A nanobody against a bacterial PqqD family protein

The surface this nanobody covers on its target, a bacterial PqqD family protein, joins the edge of a strand rich in aromatic residues to a helical face where hydrophobic side chains lie beside acidic ones. All structures and binding effects described here are computed, not measured.

Target sequence: MEQYPLKSKDTAHRTLGEEAVVVNFQSSFFYHLNPVGTFIWEHCDGEHTVAQIAAALTAEYQVTTQEAAQDCRQFIGELVTEGLLNWRSPRES

Starting nanobody: EVQLVESGGGLVQTGDSLRLSCAASGSLSRRAIWAWFRQAPGKQRELVARVGLFNVLQYADFAKVRFTISRDTAKQTVYLQMSSLRPEDTAVYYCAVEDGDDEYWGQGTQVTVSS

Modelled complex:
């Protein structure tokens, strides 16, 4: 299923170097993302599917395509559960 | 079967530091999610910190400055470094692991911070 993760409006975030810090204003939880997590986070702009983000990850890092897809799905899913990301509905064009 | 054993708790004074450890027996996948929770007397159990896939770190607001979660994947061990401890940090601290559909909890370790 093609889904487009999008950063929630209820977050504040800043990237310093290769690592992002994210705060969820609703929960007040604070998140620190390492470089790989930040790479994925930066692609969660509502314009990339999970599969496209996984493909970008394999181009940047030495991981198999299947592992990248699995890990991206789990990671993004967890951030959606935490309220940091939403699933964008496909646009009408 | 996976079992979790916490250690490192104790009685300390305001301003002290403690390092909690939690070691897992048995095999966990590389996708396991590790967390520390705490429960003070008369309060609900609350998340302190969590480390997940791609080493994403999550902290409760009270912990974001003073506590650091880390893990050693080779030792199947997670740590909670607590600094600048305050009496309100007094609680039983629990280690938890989620690995797929499985959820594991430790017995808890008492941390008591005197004024």
């Amino acid at each position: 299923m093609e889904q487009y993760p999008l950063k929630s409006k209820d977050t504040a975030h800043r990237t310093l170097g290769e690592e992002a810090v994210v705060v969820n204003f609703q929960s007040s939880f604070f998140y620190h993302l390492n470089p790989v997590g930040t790479f994925i986070w930066e692609h969660c702009d509502g314009e990339h599917t999970v599969a496209q983000i996984a493909a970008a990850l394999t181009a940047e890092y030495q991981v198999t395509t299947q592992e990248a897809a699995q890990d991206c799905r789990q990671f993004i899913g967890e951030l959606v559960t935490e309220g940091l990301l939403n699933w964008r509905s496909p646009r009408e064009s | 079967e996976v079992q979790l054993v916490e250690s490192g708790g104790g009685l300390v004074q305001t301003g002290d530091s403690l390092r909690l450890s939690c070691a897992a027996s048995g095999s966990l996948s590389r996708r396991a999610i590790w967390a520390w929770f705490r429960q003070a007397p008369g309060k609900q159990r609350e998340l302190v910190a969590r480390v997940g896939l791609f080493n994403v770190l999550q902290y409760a607001d009270f912990a974001k400055v003073r506590f650091t979660i880390s893990r050693d994947t080779a030792k199947q061990t997670v740590y909670l470094q607590m600094s600048s401890l305050r009496p309100e940090d007094t609680a039983v601290y629990y280690c938890a692991v989620e690995d797929g559909d499985d959820e594991y909890w430790g017995q808890g370790t008492q941390v008591t911070v005197s004024s």

Numbering runs sequentially along each chain, without an antibody scheme. At the start, the binder's CDR2 lies along the target strand, with Leu57 and Tyr59 making backbone hydrogen bonds to target His32 and Phe30. In CDR1, Arg30 and Arg31 form salt bridges with target Asp71. Each trial makes substitutions in the best binder so far, called the reference, and is compared with it.

Trial 1 puts lysine in place of Arg50, tyrosine in place of Phe54 and threonine in place of Leu57, all in CDR2. Predicted binding is much weaker. Lys50 forms a salt bridge with target Glu82, which arginine only grazes here, and Tyr54 adds a hydrogen bond to target Asp71. Thr57 keeps the backbone bond to target His32 but stops packing against it, and binder Leu53 loses its packing with target Gln74. The new polar contacts do not rescue the combination, and no single substitution can be blamed.

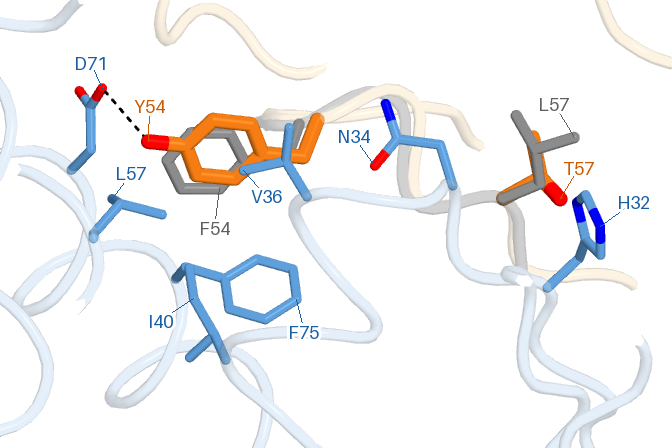
Tyrosine in place of Phe54 and threonine in place of Leu57 near target His32, Asp71 and Phe75, with old side chains gray, new ones orange and target residues blue. Each close-up shows one of several predicted models, with close polar atoms joined by dashes; the discussion ignores those that don't recur across predictions.

Trial 2 tries valine in place of Ile33, in CDR1. Computed binding is essentially unchanged, and the reference stays. Isoleucine rests against target Glu78, whereas the shorter valine hardly reaches it, suggesting that this contact contributes little.

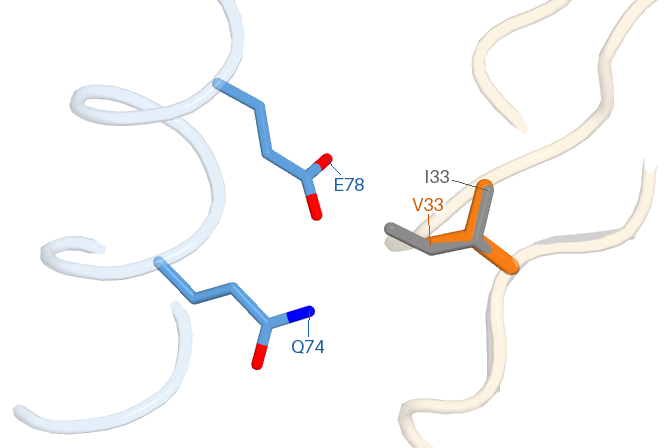
Valine in place of Ile33, beside target Gln74 and Glu78.

In trial 3, leucine in place of Phe54 is predicted to boost binding, and this design becomes the reference. Phenylalanine lies against target Val36, Ile40, Asp71 and Phe75. Leucine retains the packing with Val36 and Phe75, along with the backbone hydrogen bond to target Asn34. The smaller hydrophobic side chain may sit more comfortably between the helices, even though it touches less of them.

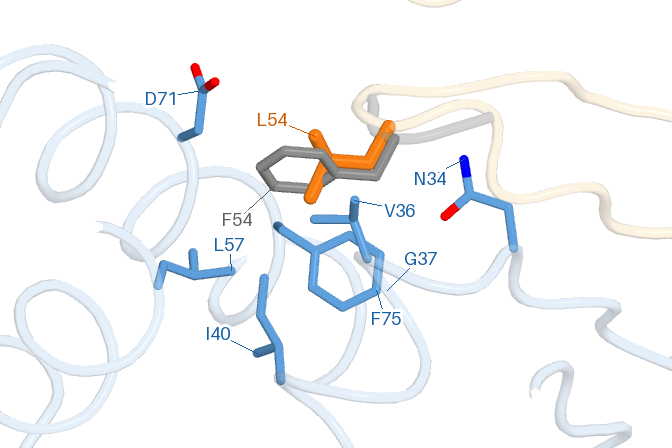
Leucine in place of Phe54, among target Asn34, Val36, Ile40, Asp71 and Phe75.

Trial 4 puts phenylalanine in place of Leu57. Computed binding goes down sharply. Leucine both packs against target His32 and pairs with its backbone. The phenylalanine variant cannot be placed reliably on the target, so there are no new contacts from which to explain the loss.

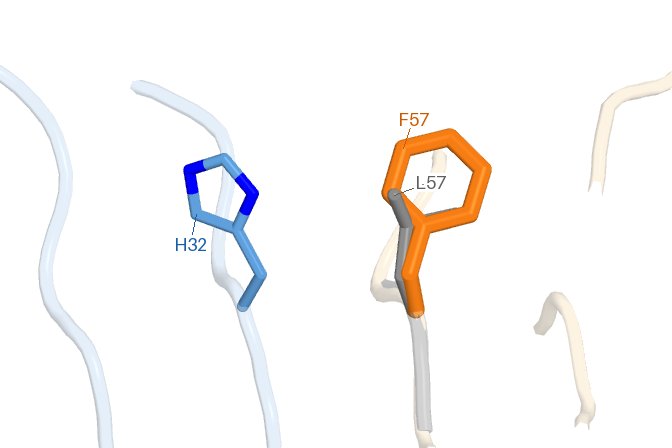
Phenylalanine in place of binder Leu57, shown with target His32.

With valine in place of Leu57, in trial 5, predicted binding is far weaker. Again the model finds no trustworthy arrangement of the complex, leaving the fate of the bond to target His32 unknown. Since a larger and a smaller hydrophobic residue both fare poorly, hydrophobicity alone seems insufficient here.

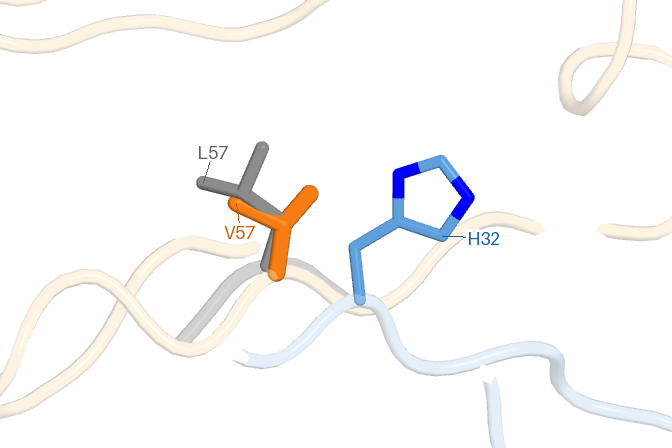
Valine in place of binder Leu57, shown with target His32.

Trial 6 introduces methionine in place of Val56, in CDR2. The substitution is computed to be favorable and joins Leu54 in the reference. Valine contacts target Leu33 and Phe75, and methionine keeps these while reaching target Leu79. Its longer, flexible side chain probably fills more of the hydrophobic space between strand and helix.

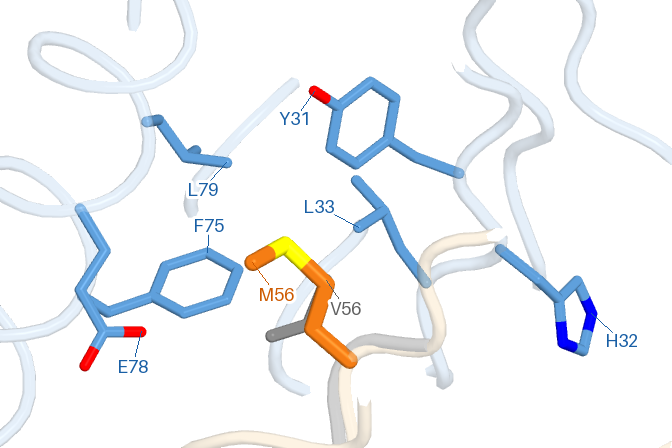
Methionine in place of Val56, among target Leu33, Phe75 and Leu79.

Trial 7 puts alanine in place of Met56, which is predicted to diminish binding greatly. Packing against target Leu33, Phe75 and Leu79 gives way to glancing contact with target His32, Leu33 and Phe75. In this reference, a methyl group apparently leaves too much of that space empty.

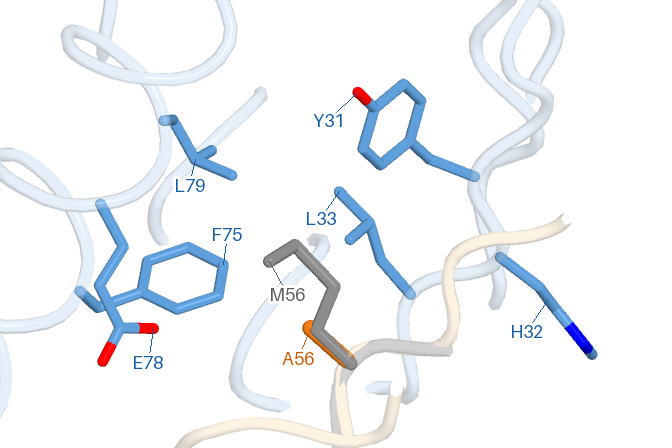
Alanine in place of Met56, near target His32, Leu33, Phe75 and Leu79.

In trial 8, with tyrosine in place of Leu57, computed binding goes down. Tyrosine preserves both the backbone hydrogen bond and the packing that leucine makes with target His32, so the contacts do not explain the difference.

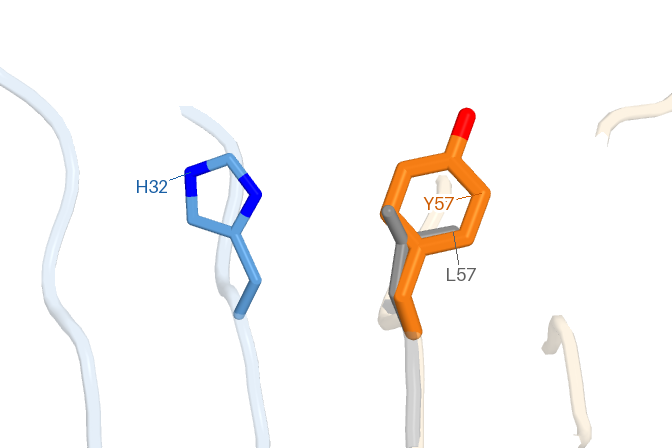
Tyrosine in place of binder Leu57, beside target His32.

Trial 9 tries asparagine in place of Leu54, and this is predicted to be strongly deleterious. Asparagine keeps the backbone bond to target Asn34 and still lies against target Val36 and Phe75, while binder Met56 gains contact with target Tyr31. The likely cost is chemical: asparagine resembles leucine in size, but its amide must give up water to sit against nonpolar neighbors.

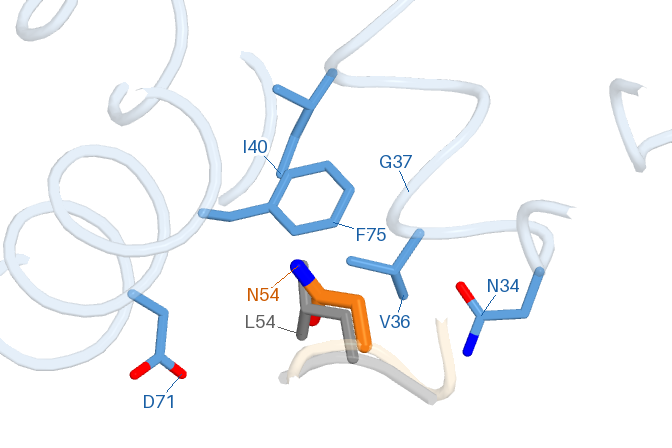
Asparagine in place of Leu54, near target Asn34, Val36 and Phe75.

Trial 10 combines phenylalanine in place of Arg30, glutamate in place of Arg50 and tyrosine in place of Leu54. Predicted binding is much weaker. Phe30 only brushes target Asp71, giving up a salt bridge. Arg50 bridges to target Glu82 in the current reference, and Glu50 instead brings like charges together. Tyr54 adds packing with target Ile40 and Asp71, while binder Arg31 and Leu53 lose packing with target Gln70 and Phe75, respectively. Charge repulsion is a plausible contributor, though this trial cannot isolate it.

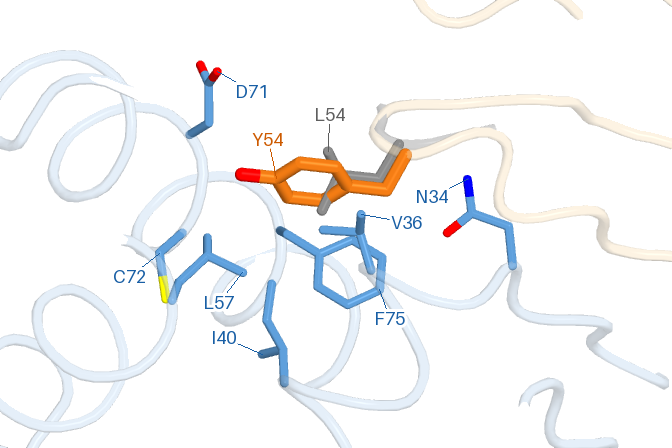
Tyrosine in place of Leu54, among target Val36, Ile40, Asp71 and Phe75.

In trial 11, arginine in place of Glu98, in CDR3, is predicted to be neutral and is not kept. Glutamate has no consistent contact with the target, whereas arginine forms a salt bridge with target Glu78. An exposed ion pair often gains little over the same charges surrounded by water, which may be the case here.

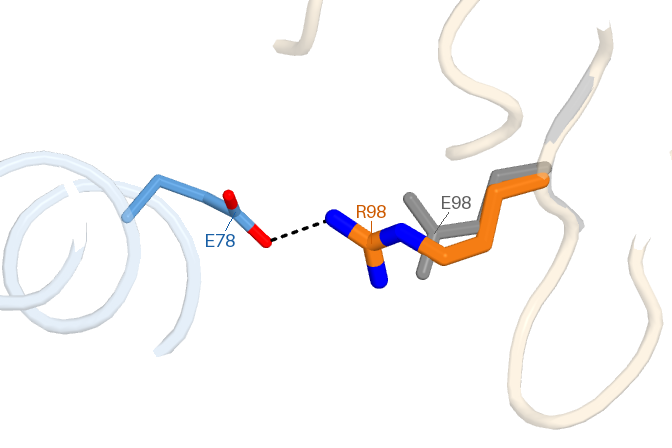
Arginine in place of Glu98, shown with target Glu78.

Trial 12 puts valine in place of Ile33, now alongside Leu54 and Met56. Computed binding holds about level, and isoleucine stays. Here isoleucine only skims target Glu78, and valine skims target Gln74 and Glu78, consistent with a position at the margin of the interface.

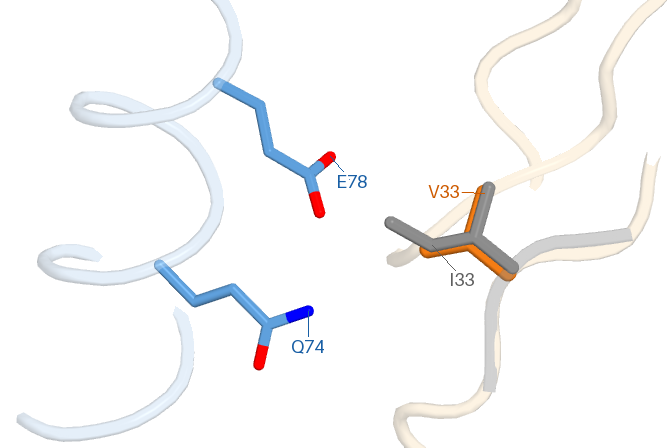
Valine in place of Ile33, near target Gln74 and Glu78.

With tyrosine in place of Arg30, in trial 13, predicted binding is about the same, so the reference stands. The salt bridge with target Asp71 becomes a hydrogen bond and packing against that residue. This CDR1 position does not seem to need a positive charge.

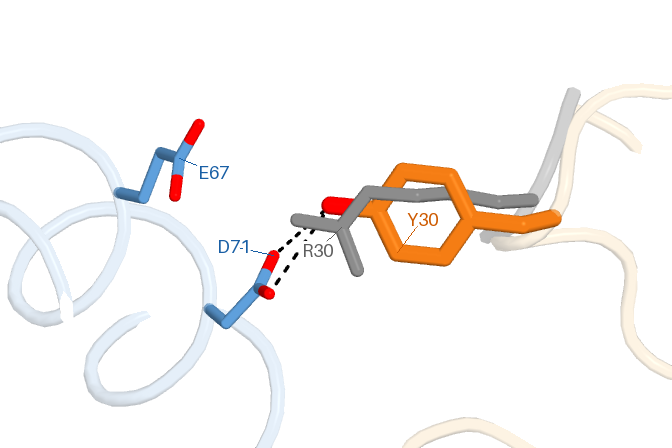
Tyrosine in place of Arg30, near target Glu67 and Asp71.

Trial 14 puts tyrosine in place of Arg50, a substitution computed to be highly unfavorable. The salt bridge with target Glu82 disappears, and the ring makes only faint contact with target Glu78. A positive charge probably suits this acidic patch, although the lysine in trial 1 shows that a bridge here does not guarantee a good outcome for the whole design.

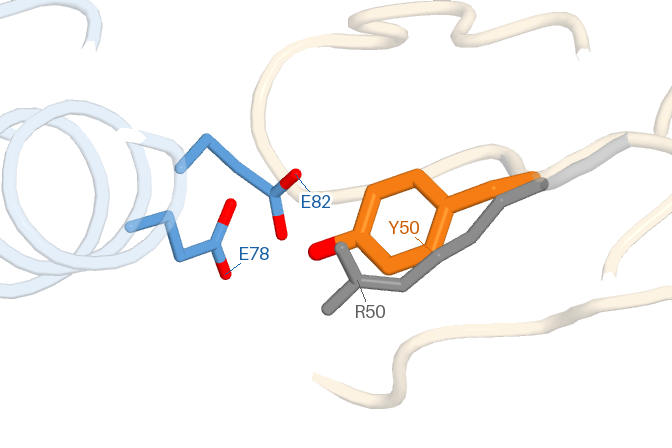
Tyrosine in place of Arg50, near target Glu78 and Glu82.

Trial 15 tries lysine in place of Leu53, in CDR2. It is predicted to be neutral, and leucine stays. Leucine lies against target Asp71, Gln74 and Phe75, while lysine lies against Gln74, Phe75 and Glu78 and adds a backbone hydrogen bond with Glu78. Nearby, binder Leu54 trades target Val36 for Asp71, binder Met56 gains target Tyr31 and Glu78, and binder Leu57 stops packing against target His32. Lysine's hydrocarbon stem may stand in for leucine, with the other shifts roughly cancelling.

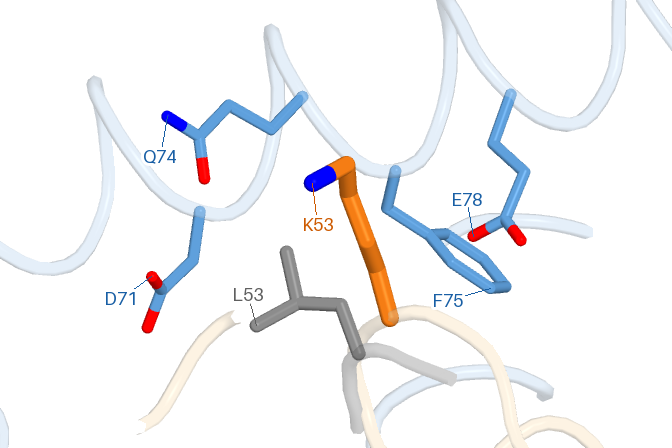
Lysine in place of Leu53, along target Asp71, Gln74, Phe75 and Glu78.

In trial 16, aspartate in place of Leu53 is predicted to diminish binding. Aspartate also makes a backbone hydrogen bond with target Glu78, but it loses leucine's packing and sets a negative charge near that glutamate. Binder Arg30 loses its salt bridge to target Asp71, and binder Arg31 its hydrogen bond to target Gln70. Repulsion and these losses probably outweigh new packing of binder Leu54 and Met56 with target Asp71 and Tyr31, respectively.

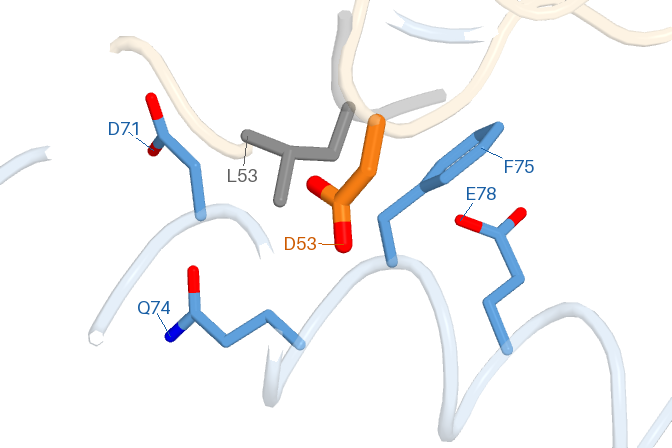
Aspartate in place of Leu53, along target Asp71, Gln74, Phe75 and Glu78.

Trial 17 puts isoleucine in place of Leu57, and predicted binding is weaker. The backbone bond to target His32 survives, but the packing against it does not. That packing also vanishes in trial 15 with no net penalty, so it is an incomplete explanation. Since the two residues are isomers, the position seems sensitive to shape.

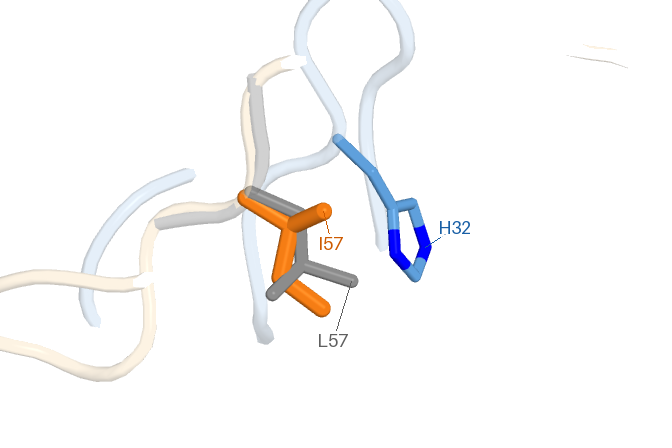
Isoleucine in place of binder Leu57, beside target His32.

Trial 18 combines phenylalanine in place of Gly52 and aspartate in place of Asn55, both in CDR2, with arginine in place of Glu98. Computed binding goes up, and all three enter the reference. Where glycine has no lasting contact, Phe52 lies against target Glu78 and Glu82. Asp55, like asparagine, only grazes target His32 and Asn34, and Arg98 finds no stable partner this time. Binder Met56 gains target Tyr31, while binder Leu53 and Leu57 lose packing with target Phe75 and His32, respectively. The ring may help by covering the glutamates' hydrocarbon stems, but the gain can only be credited to the set.

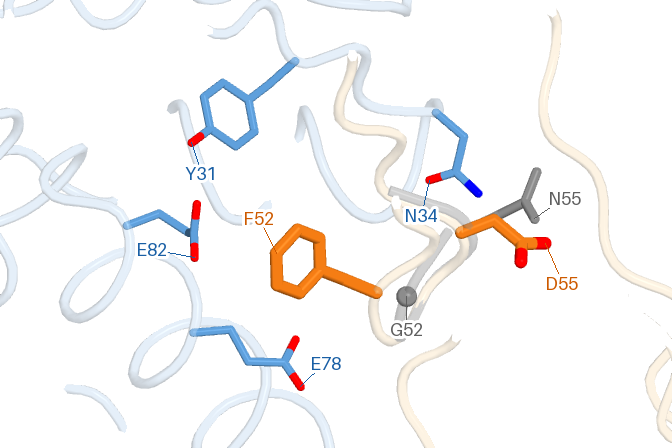
Phenylalanine in place of Gly52 and aspartate in place of Asn55, with target Tyr31, Asn34, Glu78 and Glu82.

Trial 19 puts tyrosine in place of Leu54, asparagine in place of Asp55 and alanine in place of Met56. Together they are predicted to be neutral, and the reference stays. Tyr54 adds packing with target Ile40 and Asp71, and position 55 remains peripheral. Ala56 keeps target Phe75 but loses Tyr31, Leu33 and Leu79, while binder Phe52 picks up target Tyr31. Given the large cost of alanine in trial 7, the rings at 52 and 54 may be compensating, though their effects are not separated.

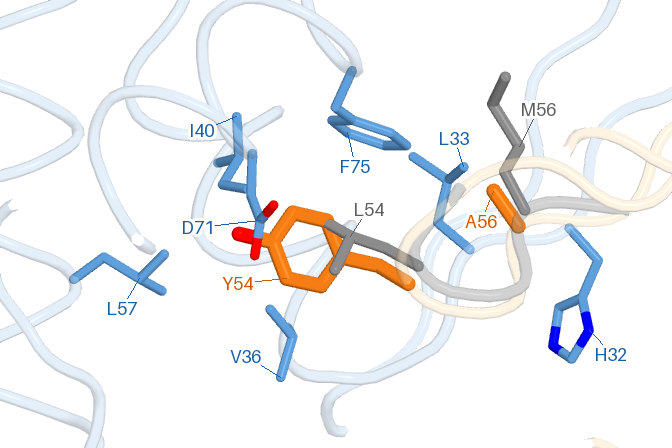
Tyrosine in place of Leu54 and alanine in place of Met56, near target Leu33, Val36, Ile40, Asp71 and Phe75.

The best design overall comes from trial 18 and carries Phe52, Leu54, Asp55, Met56 and Arg98. Its predicted binding is much stronger than that of the starting nanobody, and its interface is modelled with confidence.

Final nanobody: EVQLVESGGGLVQTGDSLRLSCAASGSLSRRAIWAWFRQAPGKQRELVARVFLLDMLQYADFAKVRFTISRDTAKQTVYLQMSSLRPEDTAVYYCAVRDGDDEYWGQGTQVTVSS

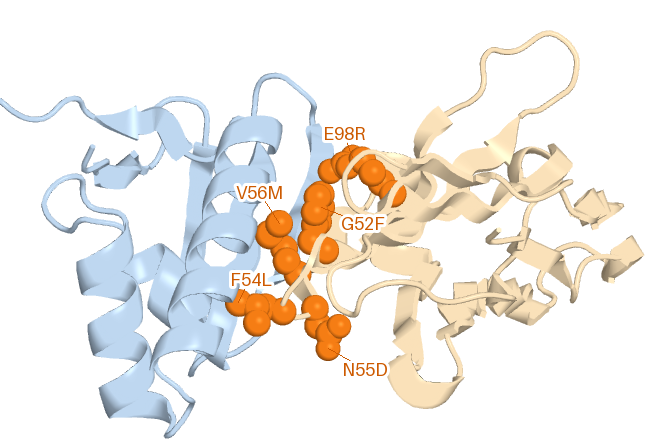
The whole final complex, with the target pale blue, the binder pale orange and side chains that differ from the start as orange spheres.

Against this target, the predictions favor an interface carried by CDR2. Binder Leu57 and Tyr59 pair with the target strand, while binder Gln58 hydrogen-bonds to target Tyr31 and Glu82. Around them, binder Arg31 bridges to target Asp71, and framework Leu47, Ala60 and Lys64 cover target Phe29 and Phe30. Of these binder positions only 57 is varied, and leucine is preferred there to aromatic or beta-branched residues.

For the target's hydrophobic patch, the predictions favor a medium-sized nonpolar side chain at binder position 54 and a long, flexible one at 56, supplied by leucine and methionine. Toward target Glu78 and Glu82, they favor arginine at 50, leucine or lysine at 53, and Phe52 in the company of Asp55 and Arg98. Binder positions 30 and 33 tolerate tyrosine and valine, respectively. The predictions argue against acidic side chains facing those glutamates, giving up the charge at 50, a small polar residue at 54, and shortening Met56 without added packing nearby.